User: The target is a PqqD family protein from Faecalibacterium prausnitzii.

Target sequence: MYRLSQDVIVKQRGGIYFGLNMKTGTTYEMNESQFDIVSFFKNDYHSKDELLTYLTSIYDVTSKEIEAEVDFTLNESVSVGLLIEKIAN

Starting antibody Fv, with the heavy (HC) and light (LC) chains each numbered sequentially: VH: QVQLVQSGAEVKKPGASVKVSCKASGYIIFGEAINWVRQAPGQGLEWMGNILIFKPRTNYNEKFKNRVTMTRDTSTSTVYMELSSLRSEDTAVYYCARPDNGFLVYWGQGTLVTVSS VL: DIVMTQSPDSLAVSLGERATINCKSSQSLYESYYNKNALTWYQQKPGQPPKLLIYWASTRQSGVPDRFSGSGSGTDFTLTISSLQAEDVAVYYCQNVYDRPKTFGGGTKVEIK

Predicted complex (target, then binder):
Amino acid sequence: MYRLSQDVIVKQRGGIYFGLNMKTGTTYEMNESQFDIVSFFKNDYHSKDELLTYLTSIYDVTSKEIEAEVDFTLNESVSVGLLIEKIAN
Amino acid sequence: QVQLVQSGAEVKKPGASVKVSCKASGYIIFGEAINWVRQAPGQGLEWMGNILIFKPRTNYNEKFKNRVTMTRDTSTSTVYMELSSLRSEDTAVYYCARPDNGFLVYWGQGTLVTVSS
Amino acid sequence: DIVMTQSPDSLAVSLGERATINCKSSQSLYESYYNKNALTWYQQKPGQPPKLLIYWASTRQSGVPDRFSGSGSGTDFTLTISSLQAEDVAVYYCQNVYDRPKTFGGGTKVEIK
């Protein structure tokens, strides 16, 4: 389960996609799919499976085709503080 | 490695259309757009627009909006740029380019389109 | 549209000397959320596609030699080649990536004197 950090805002302008941690001043560069991924988690915790269902509804891909790239993006986003991962009870 | 391979040179008459292809191979990121940039002989670079391979989204430079159409074939990882109502000033090398995090790192070899009567 | 104006149109520099290329935008390219300027620099040699050198006005692309540096902010930007090499003979372009259309400057041709 993942959520966008409550300290982070994400924006796009003119095809440039970015995030800003308002607490630390950290900035995050991203492409359109990375932006769609992190924006999916903006308002609440969601699972990876929910994300894959969403992405396949807006991209002409299968979950199998994108799962590796999605896994990398989720892991990197947690590592750099863009997303927060919820630990199971 | 990322590689962009374009279709061959074209010679067209004024008023015709041209369709240039750009096949992306190697490591393909589903969220990166293919950009089209042209360069008239001895002139500078001109951004025409972009298209995503895996999502139906295009952005056109307003200068070309009524004459340019960008399409895609996801099964071959190929995009197409079609320019209609050709004029002699459309004679140029047409490049496709793919960004790495928003900045055009990977470029095709270019396609010369010559428009002459 | 953001107009990008480069100067000079051409520049002749002796081997090992400094080359300085200027780029001016008709409006600010400063992105306040990033605290960076959305400007890129490209090198183009005859018969080749452009090659990315600098992004965010001052960050070198991987594999670009240290002699290339970018500076400036807002509307005024500079590409500097600190010690010109023979392989640096090319045309250099700046590009606005702040907003669409992502316009290029007119180019600056650099030659060996």

Expert: All structures and outcomes here are predicted rather than measured, so real binding may differ.

User: What does F to Y at HC position 30 do?

Expert: It is predicted to improve binding. In CDR-H1, F30 lies against target S33, Y59, I66 and E69, with a backbone hydrogen bond to E69. Y30 instead rests on target V61, I66 and E69 and hydrogen bonds to the backbone of E65. That new anchor on a target helix may outweigh the losses, which include HC I29's contact with target E69 and LC Y98's hydrogen bond to target R13. This design becomes the template, the basis for further substitutions.

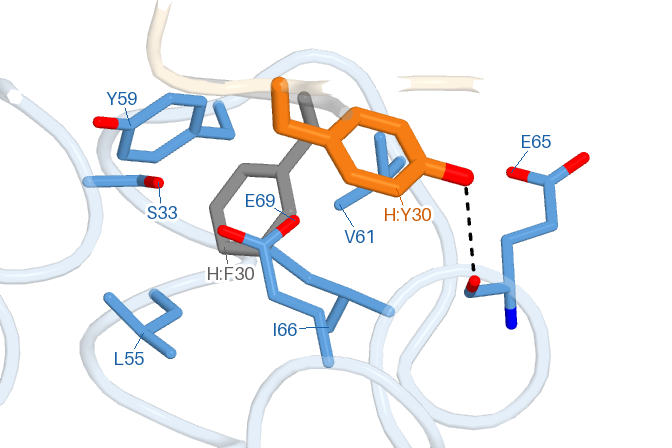
F to Y at HC position 30, with the old side chain gray, the new one orange and target residues, including V61, E65, I66 and E69, blue. Only one of the repeated predictions is pictured each time, with dashes for its possible hydrogen bonds; some don't hold up in repeat predictions, and the text doesn't count them.

User: And D to P at LC position 99?

Expert: The design ranks far worse. D99, in CDR-L3, only grazes target G14, and the proline variant has no reliable predicted arrangement on the target. Proline restricts the backbone, so it may distort a loop whose neighboring residues contact the target.

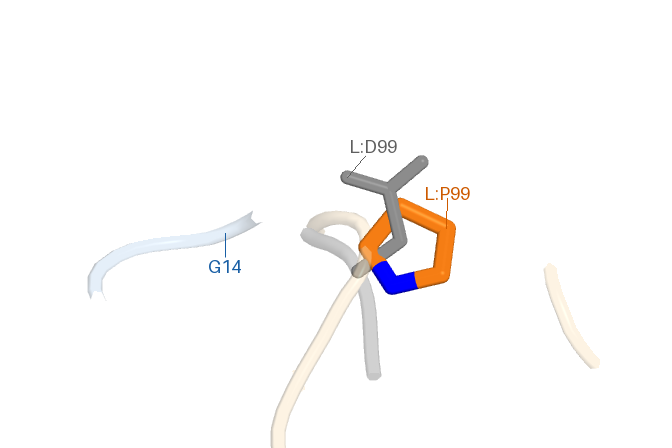
D to P at LC position 99, overlaid on the template's pose near target G14.

User: What about G to Q at HC position 31 with K to I at LC position 36?

Expert: This design is much less likely to bind, by the model. The backbone of G31, in CDR-H1, hydrogen bonds to target E32 and S33, while K36, in CDR-L1, hardly reaches target E29. The variant cannot be placed with confidence. Glutamine might crowd the close backbone approach, but the two effects cannot be separated.

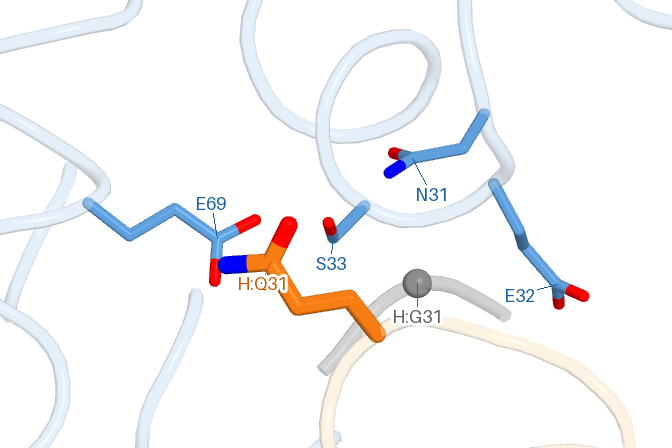
G to Q at HC position 31, superimposed on the template's pose beside target N31, E32 and S33.

User: How does K to H at HC position 55 fare?

Expert: The predicted effect is strongly negative. K55, in CDR-H2, forms salt bridges with target E32 and D36 and leans on Y59. No dependable complex emerges with histidine, which is shorter and mostly uncharged and probably cannot satisfy this acidic pair.

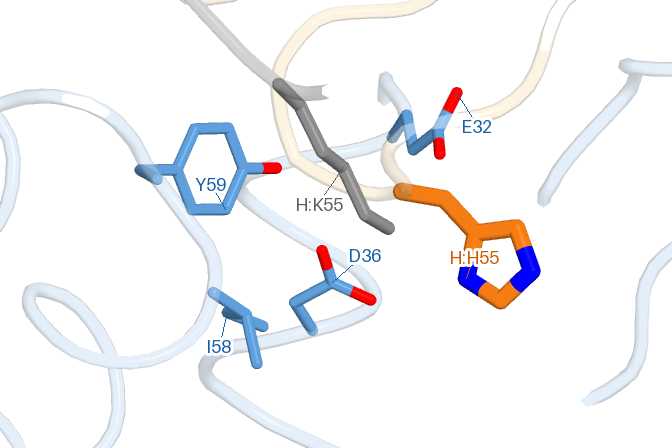
K to H at HC position 55, overlaid on the template's pose near target E32, D36 and Y59.

User: What happens with L to I at HC position 52?

Expert: It ranks worse. Both side chains at this CDR-H2 position touch target E32, and HC Y30 even adds a contact with target E65, so the contacts do not explain the decline.

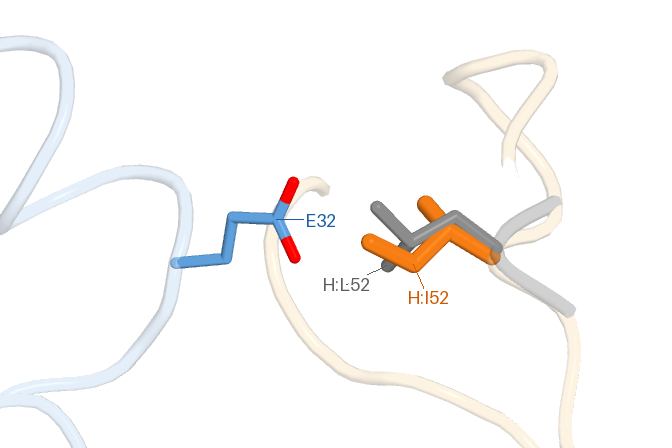
L to I at HC position 52, beside target E32.

User: And Y to F at LC position 33?

Expert: Predicted binding is essentially unchanged, and the template keeps tyrosine. In CDR-L1, Y33 lies against target I9, K11, F18 and L20, and phenylalanine retains all but L20. The ring seems to matter more than the hydroxyl on this largely nonpolar patch.

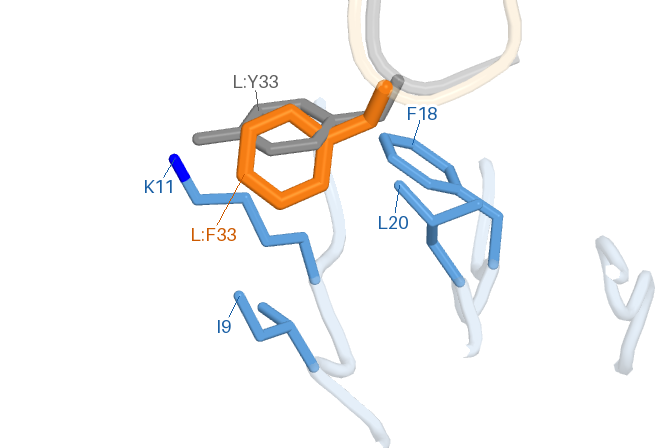
Y to F at LC position 33, with target I9, K11, F18 and L20.

User: What does E to Q at LC position 31 do?

Expert: It is predicted to impair binding sharply. Glutamine preserves this CDR-L1 position's contact with target F18 but loses the salt bridge to R13. The side chains are similar in size, which points to the missing charge. HC Y30 also shifts from target V61 and E65 toward S33 and Y59, which may contribute.

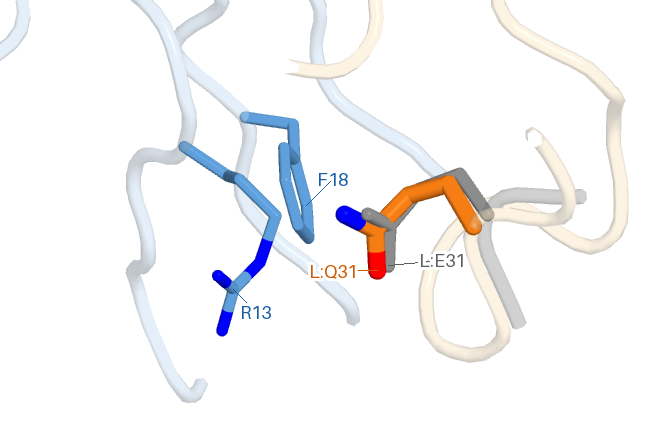
E to Q at LC position 31, with target R13 and F18.

User: What about G to Y at HC position 102?

Expert: This is a far better predicted binder. G102, in CDR-H3, merely brushes target I16. Tyrosine fits against target I16, Y17 and E29 and hydrogen bonds to the backbone of Y17 and M30. It appears to fill unused space while satisfying polar backbone groups, although LC W56 loses its contact with target I16. Y102 joins HC Y30 in the template.

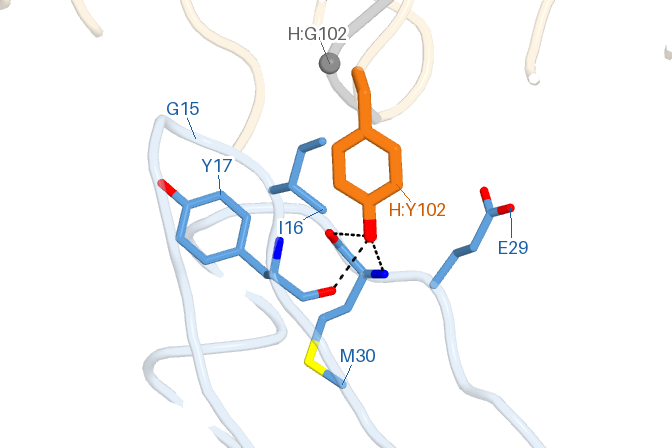
G to Y at HC position 102, among target I16, Y17, E29 and M30.

User: How does Y to N at HC position 30 fare?

Expert: It ranks much worse. The ring's packing against target V61, I66 and E69 and its bond to E65 give way to backbone hydrogen bonds with target N31, S33 and E69. HC I29 gains contacts, but HC G31, HC E32 and LC Y34 lose hydrogen bonds. A small polar residue apparently cannot replace the ring.

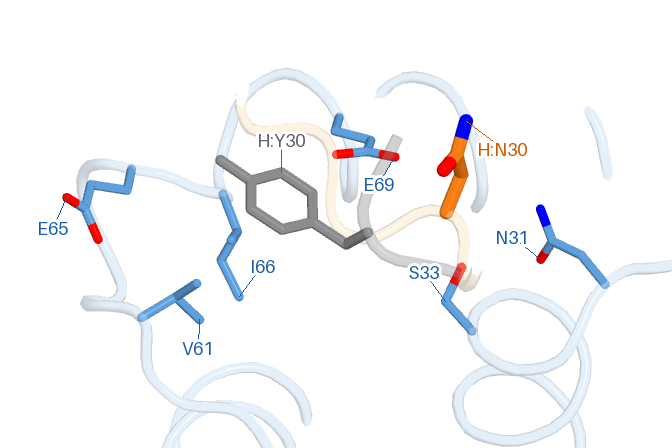
Y to N at HC position 30, with target N31, S33, V61, I66 and E69.

User: And F to Y at HC position 54?

Expert: The predicted effect is about neutral, so F54 stays. Either residue at this CDR-H2 position touches target V61 and makes a backbone-to-backbone hydrogen bond with D60. The added hydroxyl finds no evident partner.

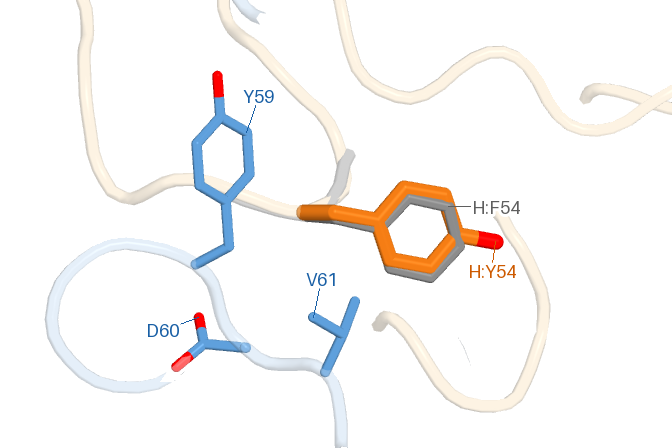
F to Y at HC position 54, beside target Y59, D60 and V61.

User: What if Y to F at HC position 30 accompanies F to Y at HC position 54?

Expert: The design is a poorer predicted binder. HC Y54 preserves the existing contacts, but HC F30 returns toward target S33 and Y59, giving up V61 and the bond to E65. HC G31 also loses its bond to target E32. Since Y54 alone changes little, removing the hydroxyl at position 30 is the likely cause.

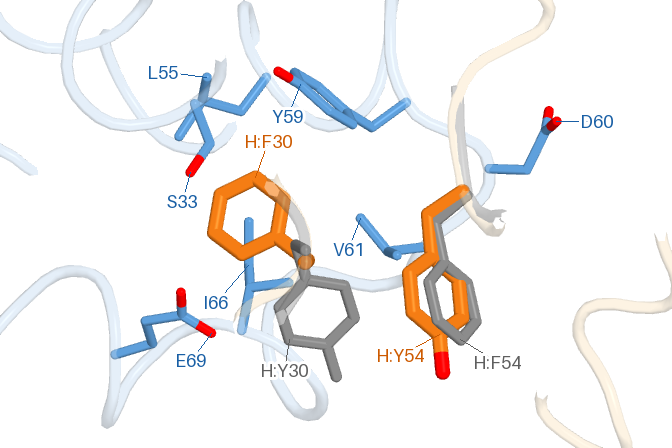
Y to F at HC position 30 and F to Y at HC position 54, with target S33, Y59, D60, V61 and I66.

User: What does A to G at HC position 33 do?

Expert: It makes the design far less likely to bind, by the model. Neither residue has a lasting target contact, so the contacts offer no explanation. Glycine might loosen CDR-H1, which carries Y30 and G31.

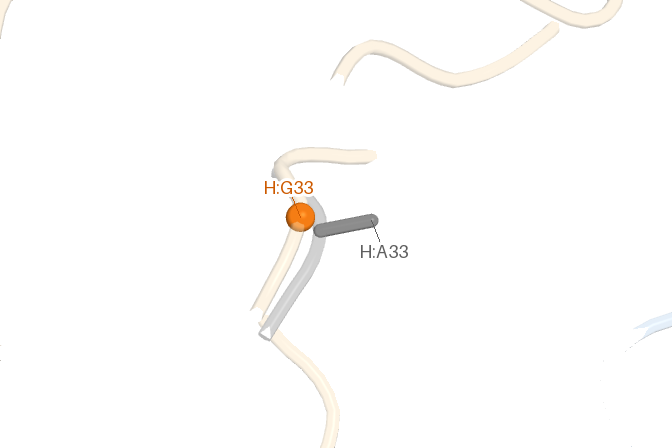
A to G at HC position 33, with no target residue close enough to show.

User: And D to Q at LC position 99?

Expert: It ranks worse. Aspartate skims target R13 and G14, and glutamine only R13, a difference too faint to explain the result. Together with the proline design, it suggests that aspartate supports the loop's shape or local charge.

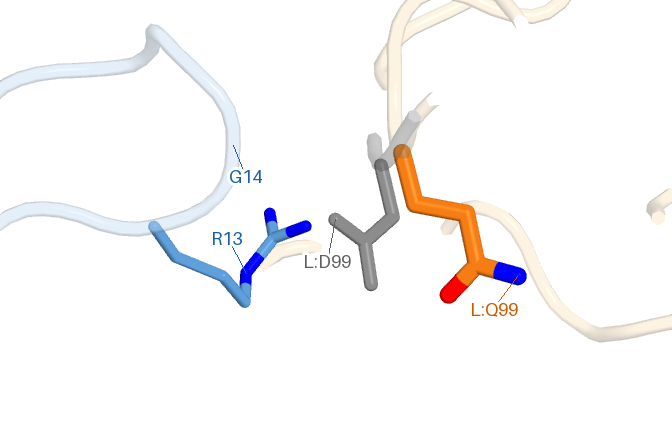
D to Q at LC position 99, near target R13 and G14.

User: What about Y to S at LC position 34?

Expert: The predicted effect is negative. Y34, in CDR-L1, covers target F18, T27 and E29 and hydrogen bonds to the backbone of Y17 and Y28. Serine scarcely reaches T27. A new salt bridge between LC K36 and target E29 apparently does not compensate.

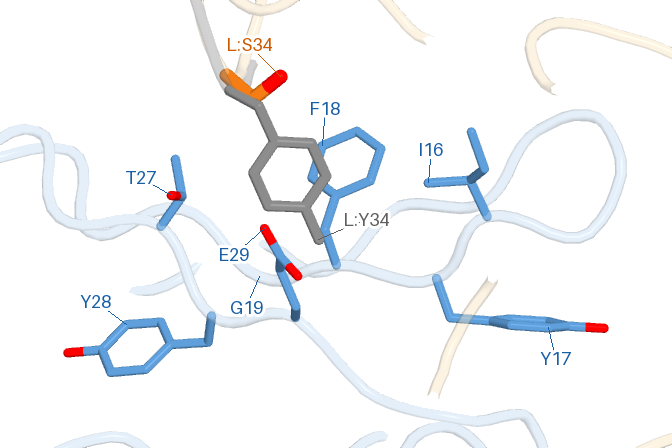
Y to S at LC position 34, with target Y17, F18, T27, Y28 and E29.

User: How does Y to L at LC position 34 fare alongside V to F at LC position 97?

Expert: The pair is predicted to improve binding, and both enter the template. Leucine gives up tyrosine's hydrogen bonds and its contact with target E29 but, unlike serine, stays packed against F18 and T27. LC K36 again pairs with target E29, and LC W56 regains target I16. Position 97, in CDR-L3, only grazes I16 with either residue. Keeping nonpolar packing while admitting the salt bridge may help, but neither substitution can be credited alone.

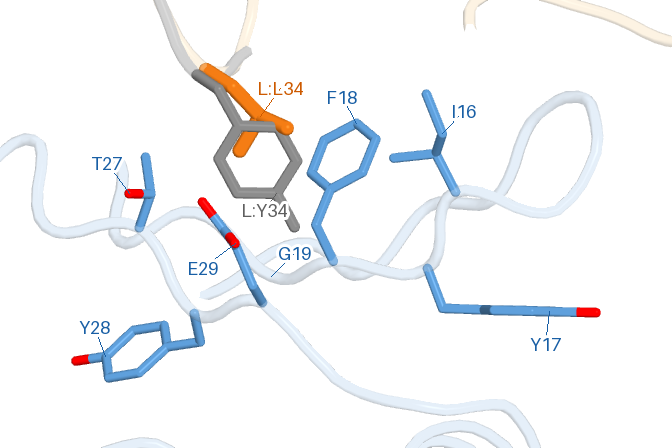
Y to L at LC position 34, with target I16, F18, T27 and E29.

User: And F to L at HC position 54 with N to Q at HC position 101?

Expert: The design is less likely to bind, by the model. HC L54 keeps the contacts with target D60 and V61. In CDR-H3, N101 touches target M30 and bonds to the backbone of N31, whereas the longer glutamine spreads over E29, M30 and N31 and bonds to the backbone of E29. Despite added packing elsewhere, HC Y30 loses target V61 and E65, and HC G31 loses its bond to target E32. That disturbance may be the cost, and either substitution could cause it.

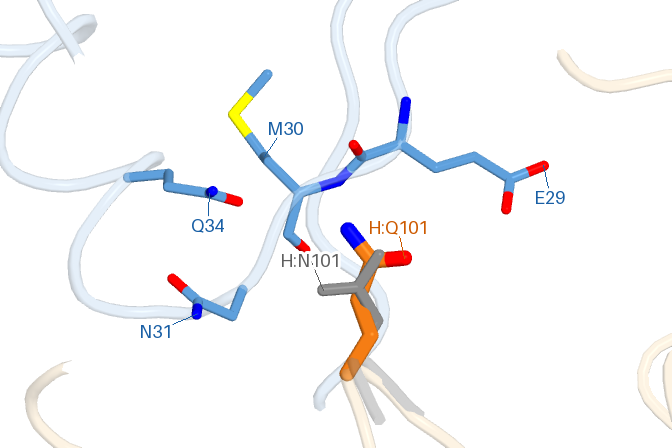
N to Q at HC position 101, with target E29, M30 and N31.

User: What about Y to H at HC position 30 with L to Y at HC position 52?

Expert: It ranks worse. HC Y52 keeps leucine's contact with target E32 and adds a hydrogen bond. HC H30, however, only brushes target V61, E65 and E69, without tyrosine's packing or bond, and HC G31 loses its bonds to target E32 and S33. A loosened CDR-H1 is a plausible reason, though neither substitution is tested alone.

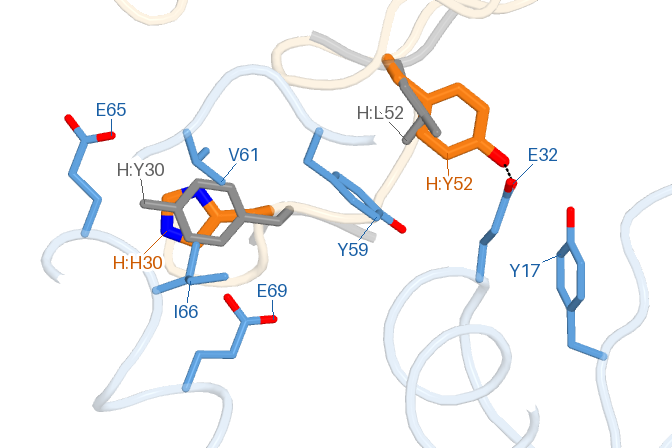
Y to H at HC position 30 and L to Y at HC position 52, with target E32, V61, E65 and E69.

User: Which design is best overall?

Expert: It carries F to Y at HC position 30, G to Y at HC position 102, Y to L at LC position 34 and V to F at LC position 97. It ranks far better than the start, with a confidently predicted interface.

Final sequence: VH: QVQLVQSGAEVKKPGASVKVSCKASGYIIYGEAINWVRQAPGQGLEWMGNILIFKPRTNYNEKFKNRVTMTRDTSTSTVYMELSSLRSEDTAVYYCARPDNYFLVYWGQGTLVTVSS VL: DIVMTQSPDSLAVSLGERATINCKSSQSLYESYLNKNALTWYQQKPGQPPKLLIYWASTRQSGVPDRFSGSGSGTDFTLTISSLQAEDVAVYYCQNFYDRPKTFGGGTKVEIK

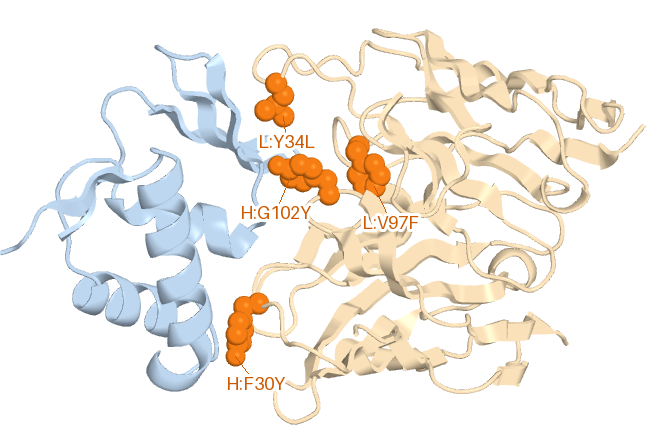
The final complex, with the target pale blue, the binder pale orange and the side chains that differ from the start as orange spheres.

User: What does this target want from a binder?

Expert: The predictions favor tyrosines that both pack and hydrogen bond to the target backbone: HC Y30 by target V61, E65 and I66, and HC Y102 by target I16, Y17 and M30. They also favor complementary charges, especially HC K55 against target E32 and D36, and LC E31 against target R13. HC R57, HC R72 and LC K36 add modelled salt bridges to target E32, D60 and E29, respectively.

Around target F18, the preference is for nonpolar packing, with an aromatic ring at LC position 33 and leucine at LC position 34, accompanied by LC F97. Phenylalanine and tyrosine serve about equally at LC position 33 and HC position 54.

The predictions favor preserving the backbone bonds of HC G31 and disfavor neutralizing HC K55 or LC E31, or placing small polar residues at HC position 30 or LC position 34. They also favor keeping HC A33, HC L52 and LC D99, where the substitutions tried rank worse even without an obvious contact to blame.